User: A tryptophan in a beta strand marks a site on my target, a Cupin 2 conserved barrel domain-containing protein from Chloroflexota. How does my nanobody meet it?

Target: MPKIEYSTRLAYPPTDTRRIDPVESSPDNYKVLLENEHVRMLEMIVPAGGSDNKHSHPDETVYFITGGKTSIVDENGDTMEAELPGGATKWHPAWTHQVTNTGDTEIRAFIVDSKK

Starting nanobody: DVQLVESGGGLVQAGGSLRVSCAASGRTQSIPHMGWFRQAPGKEREFVAAINTSWDFKYYADSVKGRFTISRDSAKNTVYLQMNSLKPEDTAVYYCAAGVSPDRQSGTSEEYYDYWGQGTQVTVSS

The two are predicted to dock like this:
């Protein structure tokens, strides 16, 4: 039987009522590396030309192992573009989005989702 | 508080290129959102492009995507709009705008911008 230890806890803010779990919506792109009562750490992988599915993060810290070019659609339908190098470290407040890798190299990152 | 001065407008032939610049002065605080809007004669002002300074997220209107590139010089509070493959329908007064709210919001709506420049004319001849 699969272990569901992490699925029985909310990885998002306690008041999250309509959040989309990245591991459920995009299992090919997001994997849990660590989860406790304080944080959920994910590995994100998006192949060149590939994309994930719409998903949500709480307040998140992102460290890019390899960077690249992205096109991102947020929950308002706004499309934005970004290009970040490997080693970039960014913080973003909670949001829901969908990411496309518009470059020709793999994008890989560590993400720390805050539970506070 | 913040003054915005556009420069680089002018007359250019269709298919040509032009770069407009916007320098912000006044307060020394960083400006989290800067963008470009344009207004052609007889039309409402419309969104062109915007940049968020934190992630360098760049937003483009569909009509300019692939032809225009927004960029910034963070040290100078200056934003540039490189306009390539210009068409007569790009003829307009181009306005620089700045939003000082630190909150993440869409950069495409005029209501998110607090300060506006006087505009620079871009004219594209056929």

Expert: Every structure and binding outcome here is computed, not measured. Numbering is sequential along each chain, not by an antibody scheme.

That tryptophan is target W91. In the binder's CDR2, W55 hydrogen-bonds to its backbone and nestles among target V62, F64, L84, K90, W91 and H92. Binder F57 lies against target I72, M80, A82, H92 and W95. Each step mutates the best design so far, the template.

User: What does S54D+K58L+D103Y do?

Expert: It is predicted to stabilize the complex and becomes the template. In CDR2, positions 54 and 58 keep their backbone hydrogen bonds to target K90 and E81. In CDR3, D103 has no steady partner, whereas tyrosine reaches target R9. An aromatic ring suits arginine's flat end, though any of the three mutations could be responsible.

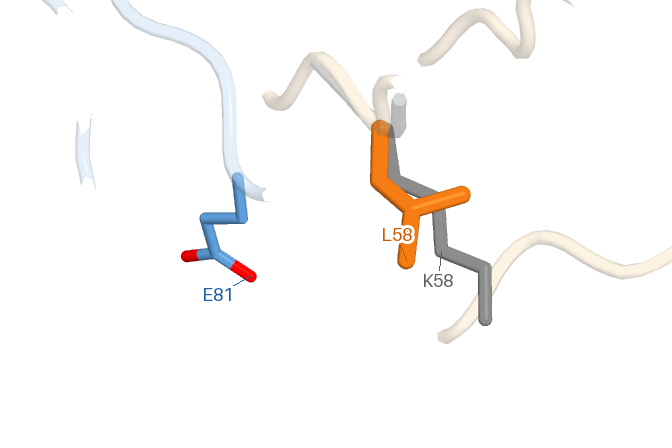
K58L beside target E81, with the old side chain gray, the new one orange and the target blue. In every panel, a dashed line is a polar contact in that particular model; the text goes by what most predictions agree on, which may be fewer bonds.

User: And P32Y+S109R?

Expert: This pair comes out ahead in the prediction and is kept. Neither original residue has a steady contact, but Y32 in CDR1 grazes target W91, H92 and P93, and R109 in CDR3 brushes target N76. The benefit may be indirect, since binder D54 gains a salt bridge to target K90 and binder Y103 meets target P93.

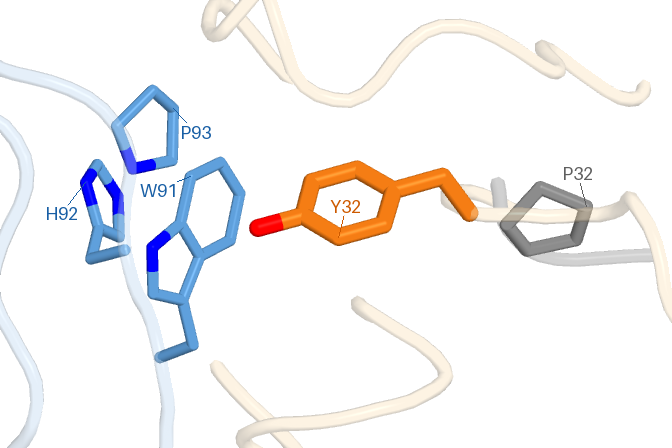
P32Y near target W91, H92 and P93.

User: What about N52R+P102R+Q105I?

Expert: Predicted binding is about unchanged, so the template stays. Position 52 in CDR2 gains a hydrogen bond to target H92. In CDR3, R102 lies more loosely on target W91 than proline does, and I105 keeps target H92 but lacks glutamine's bond to the A94 backbone. Binder D54 loses its salt bridge. Gains and losses may cancel.

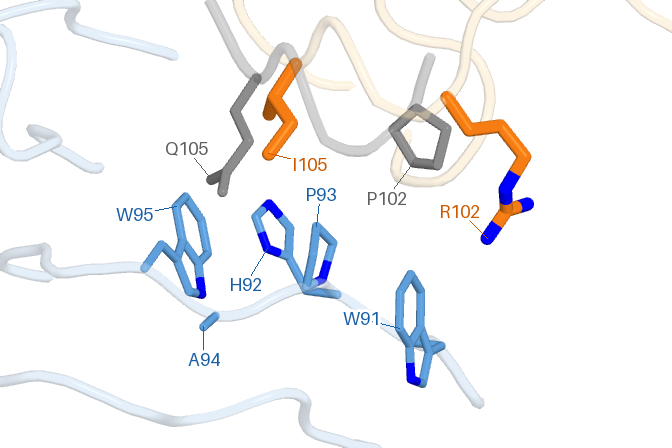
Q105I and P102R along target W91 to W95.

User: And just N52R+Q105I?

Expert: That is a better predicted binder, and the new template. R52 now skims target H92 and P93. Isoleucine trades glutamine's contacts with target P93 and A94 for a place against the H92 and W95 rings, plausibly a good nonpolar fit, although the salt bridge again goes. Comparison with the previous step suggests that P102R is a burden in this setting.

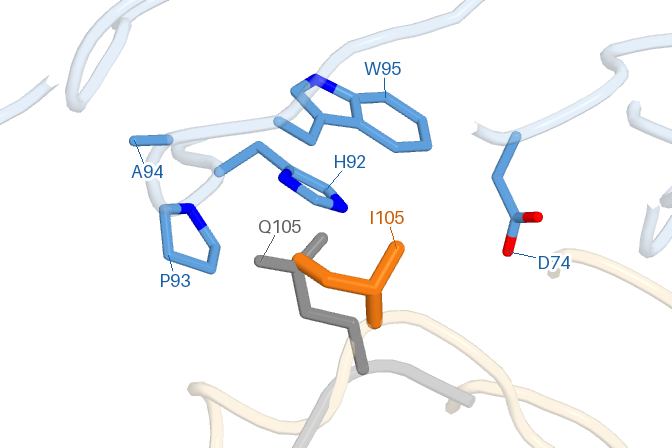
Q105I among target D74, H92, P93, A94 and W95.

User: How does Y103F+I105Q+T108K fare?

Expert: It is predicted to diminish binding and is dropped. F103 leaves target W91 and P93 for L10, A11 and Y12. Q105 only grazes the rings that isoleucine covers, and K108 loses threonine's hydrogen bond to target D78. CDR3 seems to exchange useful contacts for poorer ones.

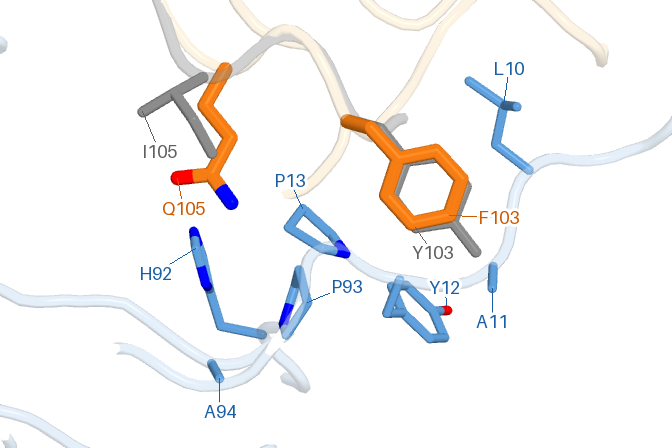
Y103F and I105Q with target L10 to P13 and H92 to A94.

User: What happens with L58K+P102S+R109N?

Expert: It falls behind the template in the prediction. Position 58 keeps its backbone bond to target E81, but S102 loses proline's light touch on target W91, and N109 loses arginine's on target N76 and D78. Binder Y103 and I105 also slip off the target's aromatic rings, which may be the greater cost.

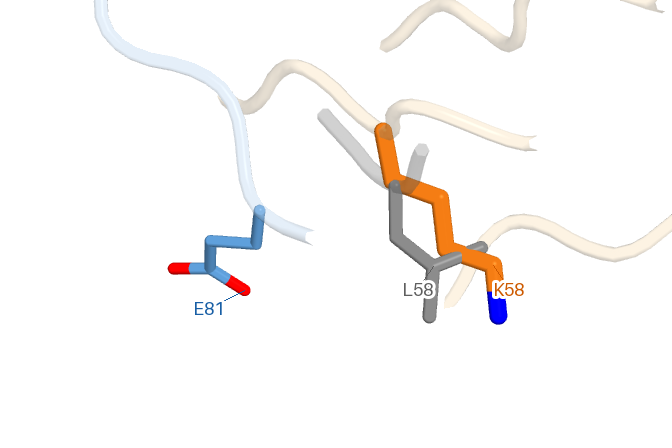
L58K next to target E81.

User: What about W55S+D56S?

Expert: This is predicted to destabilize the complex severely, and the binder can no longer be placed reliably. In the template, W55 fills the largely nonpolar patch around target V62, F64 and L84, while D56 only brushes target E81 and A82. Serine cannot cover what tryptophan does, making W55S the likelier cause, though it is not tested alone.

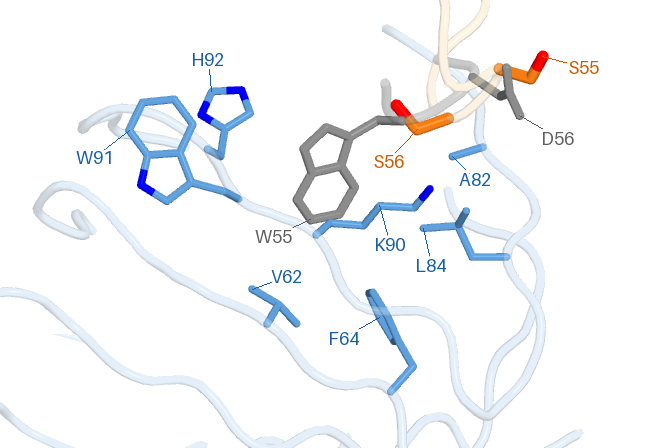
W55S and D56S overlaid on the template's pose, near target V62, F64, L84 and W91.

User: And D56Y+Y59T?

Expert: The result is a poorer predicted binder. Y56 reaches target L84, which aspartate does not, but T59 retains little of tyrosine's contact with target M80. Binder I105 and S106 move against that methionine, while binder Y103 leaves target W91. The new contacts apparently fail to repay the losses.

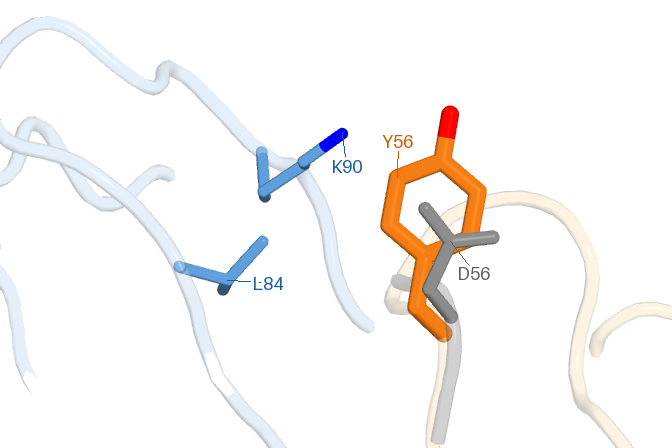
D56Y beside target L84 and K90.

User: What does R52T+Y103F give?

Expert: It comes out far behind in the prediction. T52 loses arginine's light contact with target H92 and P93, and F103 keeps target P93 but loses W91. Both variants containing Y103F fare worse, hinting that the hydroxyl matters, but these modest contact changes do not fully explain so large a drop.

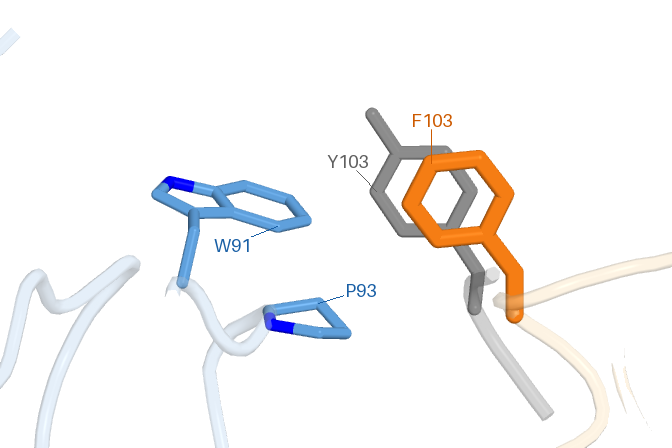
Y103F with target W91 and P93.

User: How about I105V+T108R?

Expert: The pair is predicted to diminish binding. V105 still touches target H92 and W95. R108 stays against target D78, but hydrogen-bonds to target T79 instead. The smaller valine may fill its space less well, though the contacts give no clear explanation.

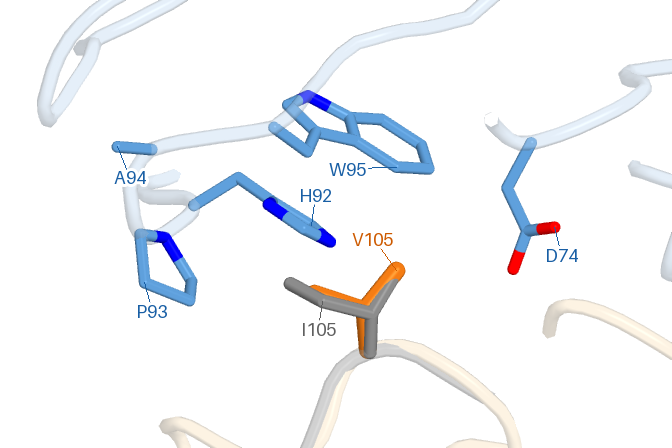
I105V near target D74, H92 and W95.

User: And F57M+Y59L?

Expert: These mutations are predicted to destabilize the complex, so the template stands. M57 keeps target I72, M80 and W95 but loses A82, while L59 keeps target M80 and adds D78. Despite some gains elsewhere, binder I105 leaves target H92 and W95, and binder T108 loses its hydrogen bond. The rigid CDR2 rings may help support CDR3.

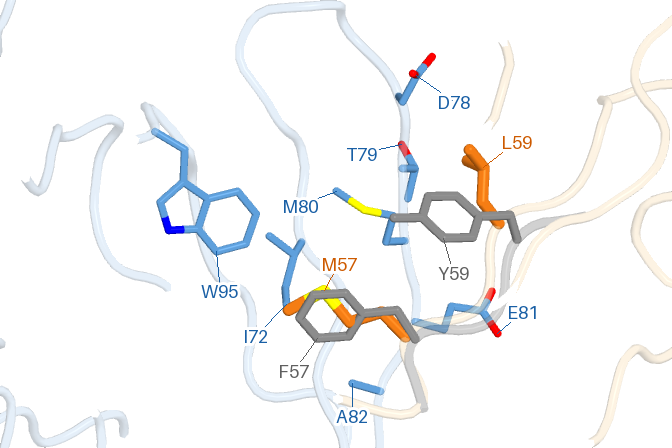
F57M and Y59L with target I72, D78, M80, A82 and W95.

User: What comes of D56G+T108V?

Expert: It is predicted to boost binding, and both mutations carry forward. G56 grazes target E81 and A82 as aspartate does, but removes a negative charge near that glutamate. V108 rests on target D78 without threonine's hydrogen bond, and binder I105 extends to target D74 and E75. Less repulsion or a closer CDR3 fit could account for the gain.

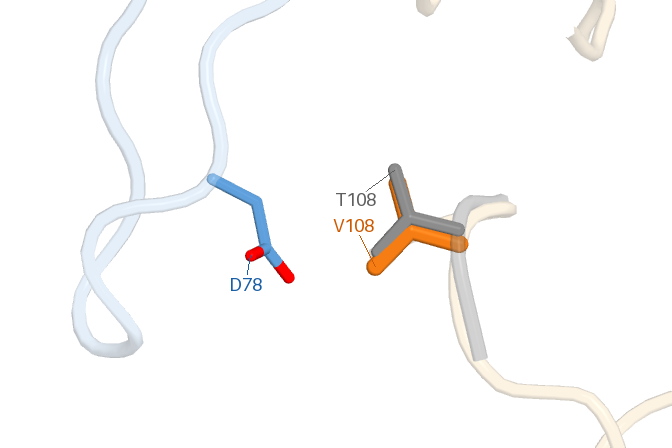
T108V beside target D78.

User: What about G99D+P102R?

Expert: This is a much poorer predicted binder. Position 99 in CDR3 has no steady target contact either way, and R102 loses proline's slight contact with target W91 and P93. Binder I105 withdraws from target D74 and E75. Replacing a flexible glycine may distort the loop.

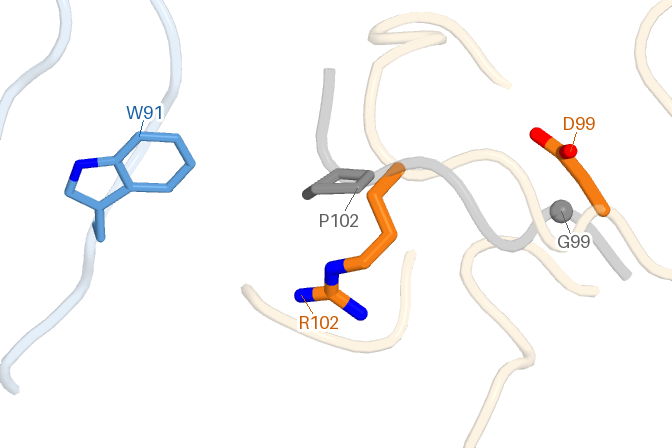
P102R and G99D with target W91.

User: And Q29F+P102R?

Expert: It comes out behind in the prediction. Position 29 in CDR1 finds no steady partner before or after. R102 lies more fully against target W91 than proline does, but binder I105 again loses target D74 and E75, perhaps outweighing that gain.

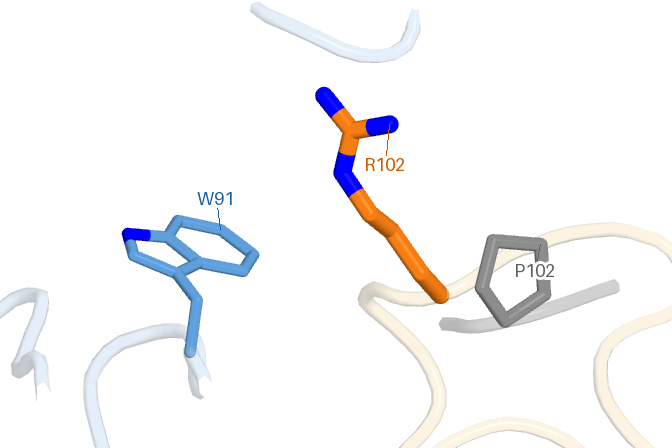
P102R next to target W91.

User: How does H33F+T53L+G99D do?

Expert: It is predicted to destabilize the complex. These positions, one in each CDR, make no steady target contact in either form, yet the binder shifts. Its Y60 meets target E81, while its I105 loses target E75 and H92 and its V108 loses target D78. The mutations probably act through loop shape.

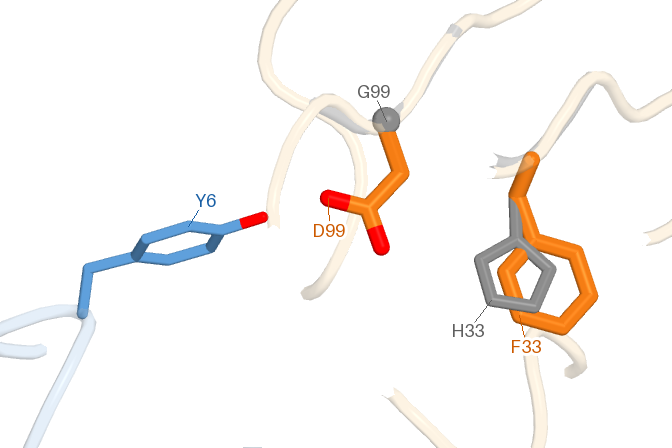
G99D and H33F with target Y6.

User: What about Q29F+T53L?

Expert: The prediction puts it far behind the template. Neither position engages the target before or after, but binder I105 loses target D74, E75 and H92. Binder R52 gains a hydrogen bond to target H92, as in several other discarded variants, so that bond appears insufficient. Why the drop is so large is unclear.

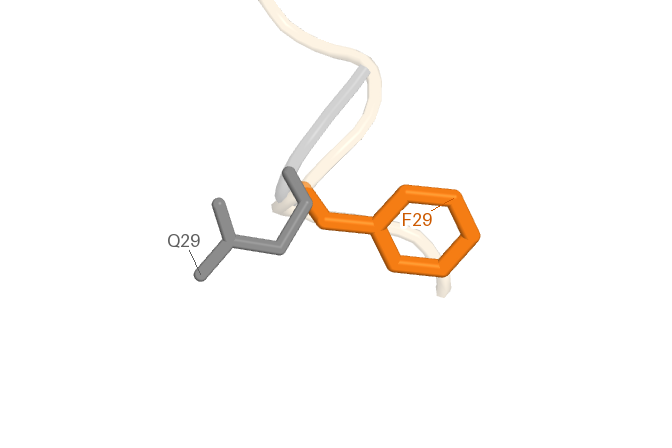
Q29F, with no target residue close enough to draw.

User: And H33F+P102R?

Expert: This combination is predicted to boost binding and becomes the template. R102 turns proline's light touch into fuller contact with target W91, and binder Y103 moves from target P93 to R9. F33, like histidine, has no steady target contact. Arginine pairs well with a tryptophan ring, and F33 may help arrange the loops, but both mutations also occur in poorer variants, so context seems decisive.

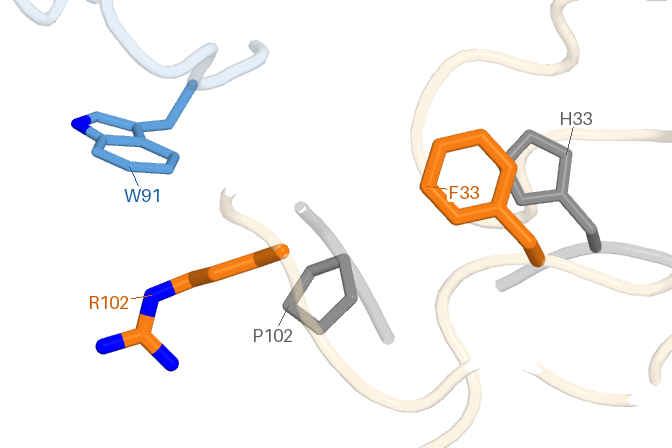
P102R and H33F with target W91.

User: What does F57V+R109S do?

Expert: It is predicted to diminish binding sharply, leaving no trustworthy placement of the binder. In the template, F57 spans target I72, M80, A82, H92 and W95, and R109 forms a salt bridge with target D78. Valine is probably too short for that surface, and serine has no charge. Either loss could contribute.

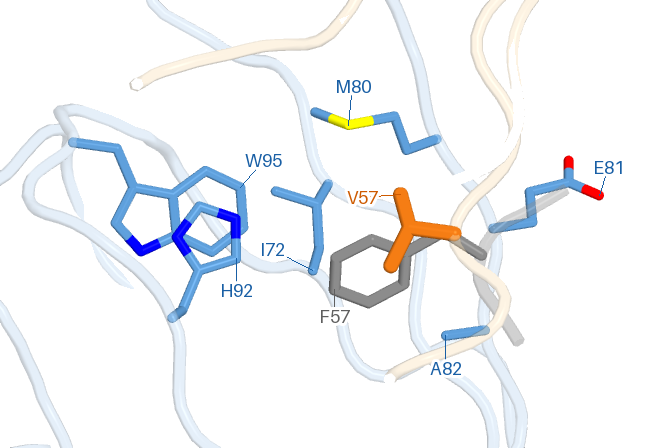
F57V among target I72, M80, A82, H92 and W95.

User: Which design is best overall?

Expert: The current template, a far better predicted binder than the start, with a confidently modelled interface. It carries P32Y+H33F+N52R+S54D+D56G+K58L+P102R+D103Y+Q105I+T108V+S109R.

Final nanobody: DVQLVESGGGLVQAGGSLRVSCAASGRTQSIYFMGWFRQAPGKEREFVAAIRTDWGFLYYADSVKGRFTISRDSAKNTVYLQMNSLKPEDTAVYYCAAGVSRYRISGVREEYYDYWGQGTQVTVSS

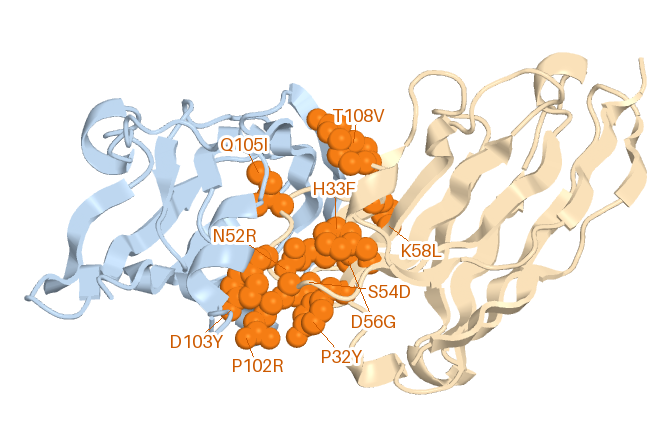
The final complex, with the target pale blue, the binder pale orange and the mutated side chains as orange spheres.

User: So what does this target want from a binder?

Expert: The predictions favor aromatic CDR2 side chains on the target's nonpolar strand surface: W55 against target V62, F64 and L84, F57 against target I72, M80 and W95, and Y59 on target M80. Binder positions 54 and 58 add backbone hydrogen bonds that survive the side-chain changes tried.

In CDR3, they favor R102 and Y103 around target W91, although the arginine comes out ahead only alongside binder F33. Isoleucine suits position 105, against target H92 and W95. Binder S106, V108 and R109 meet target D78 with a hydrogen bond, a compact side chain and a positive charge.

The predictions argue against shrinking the binder's CDR2 aromatics or its I105, and against combinations containing Y103F, Q29F, T53L, G99D or a long basic residue at 108. These mutations always come with others, so individual blame remains an inference. A new contact also seems to be worth little if it pulls CDR3 off the target's aromatic rings.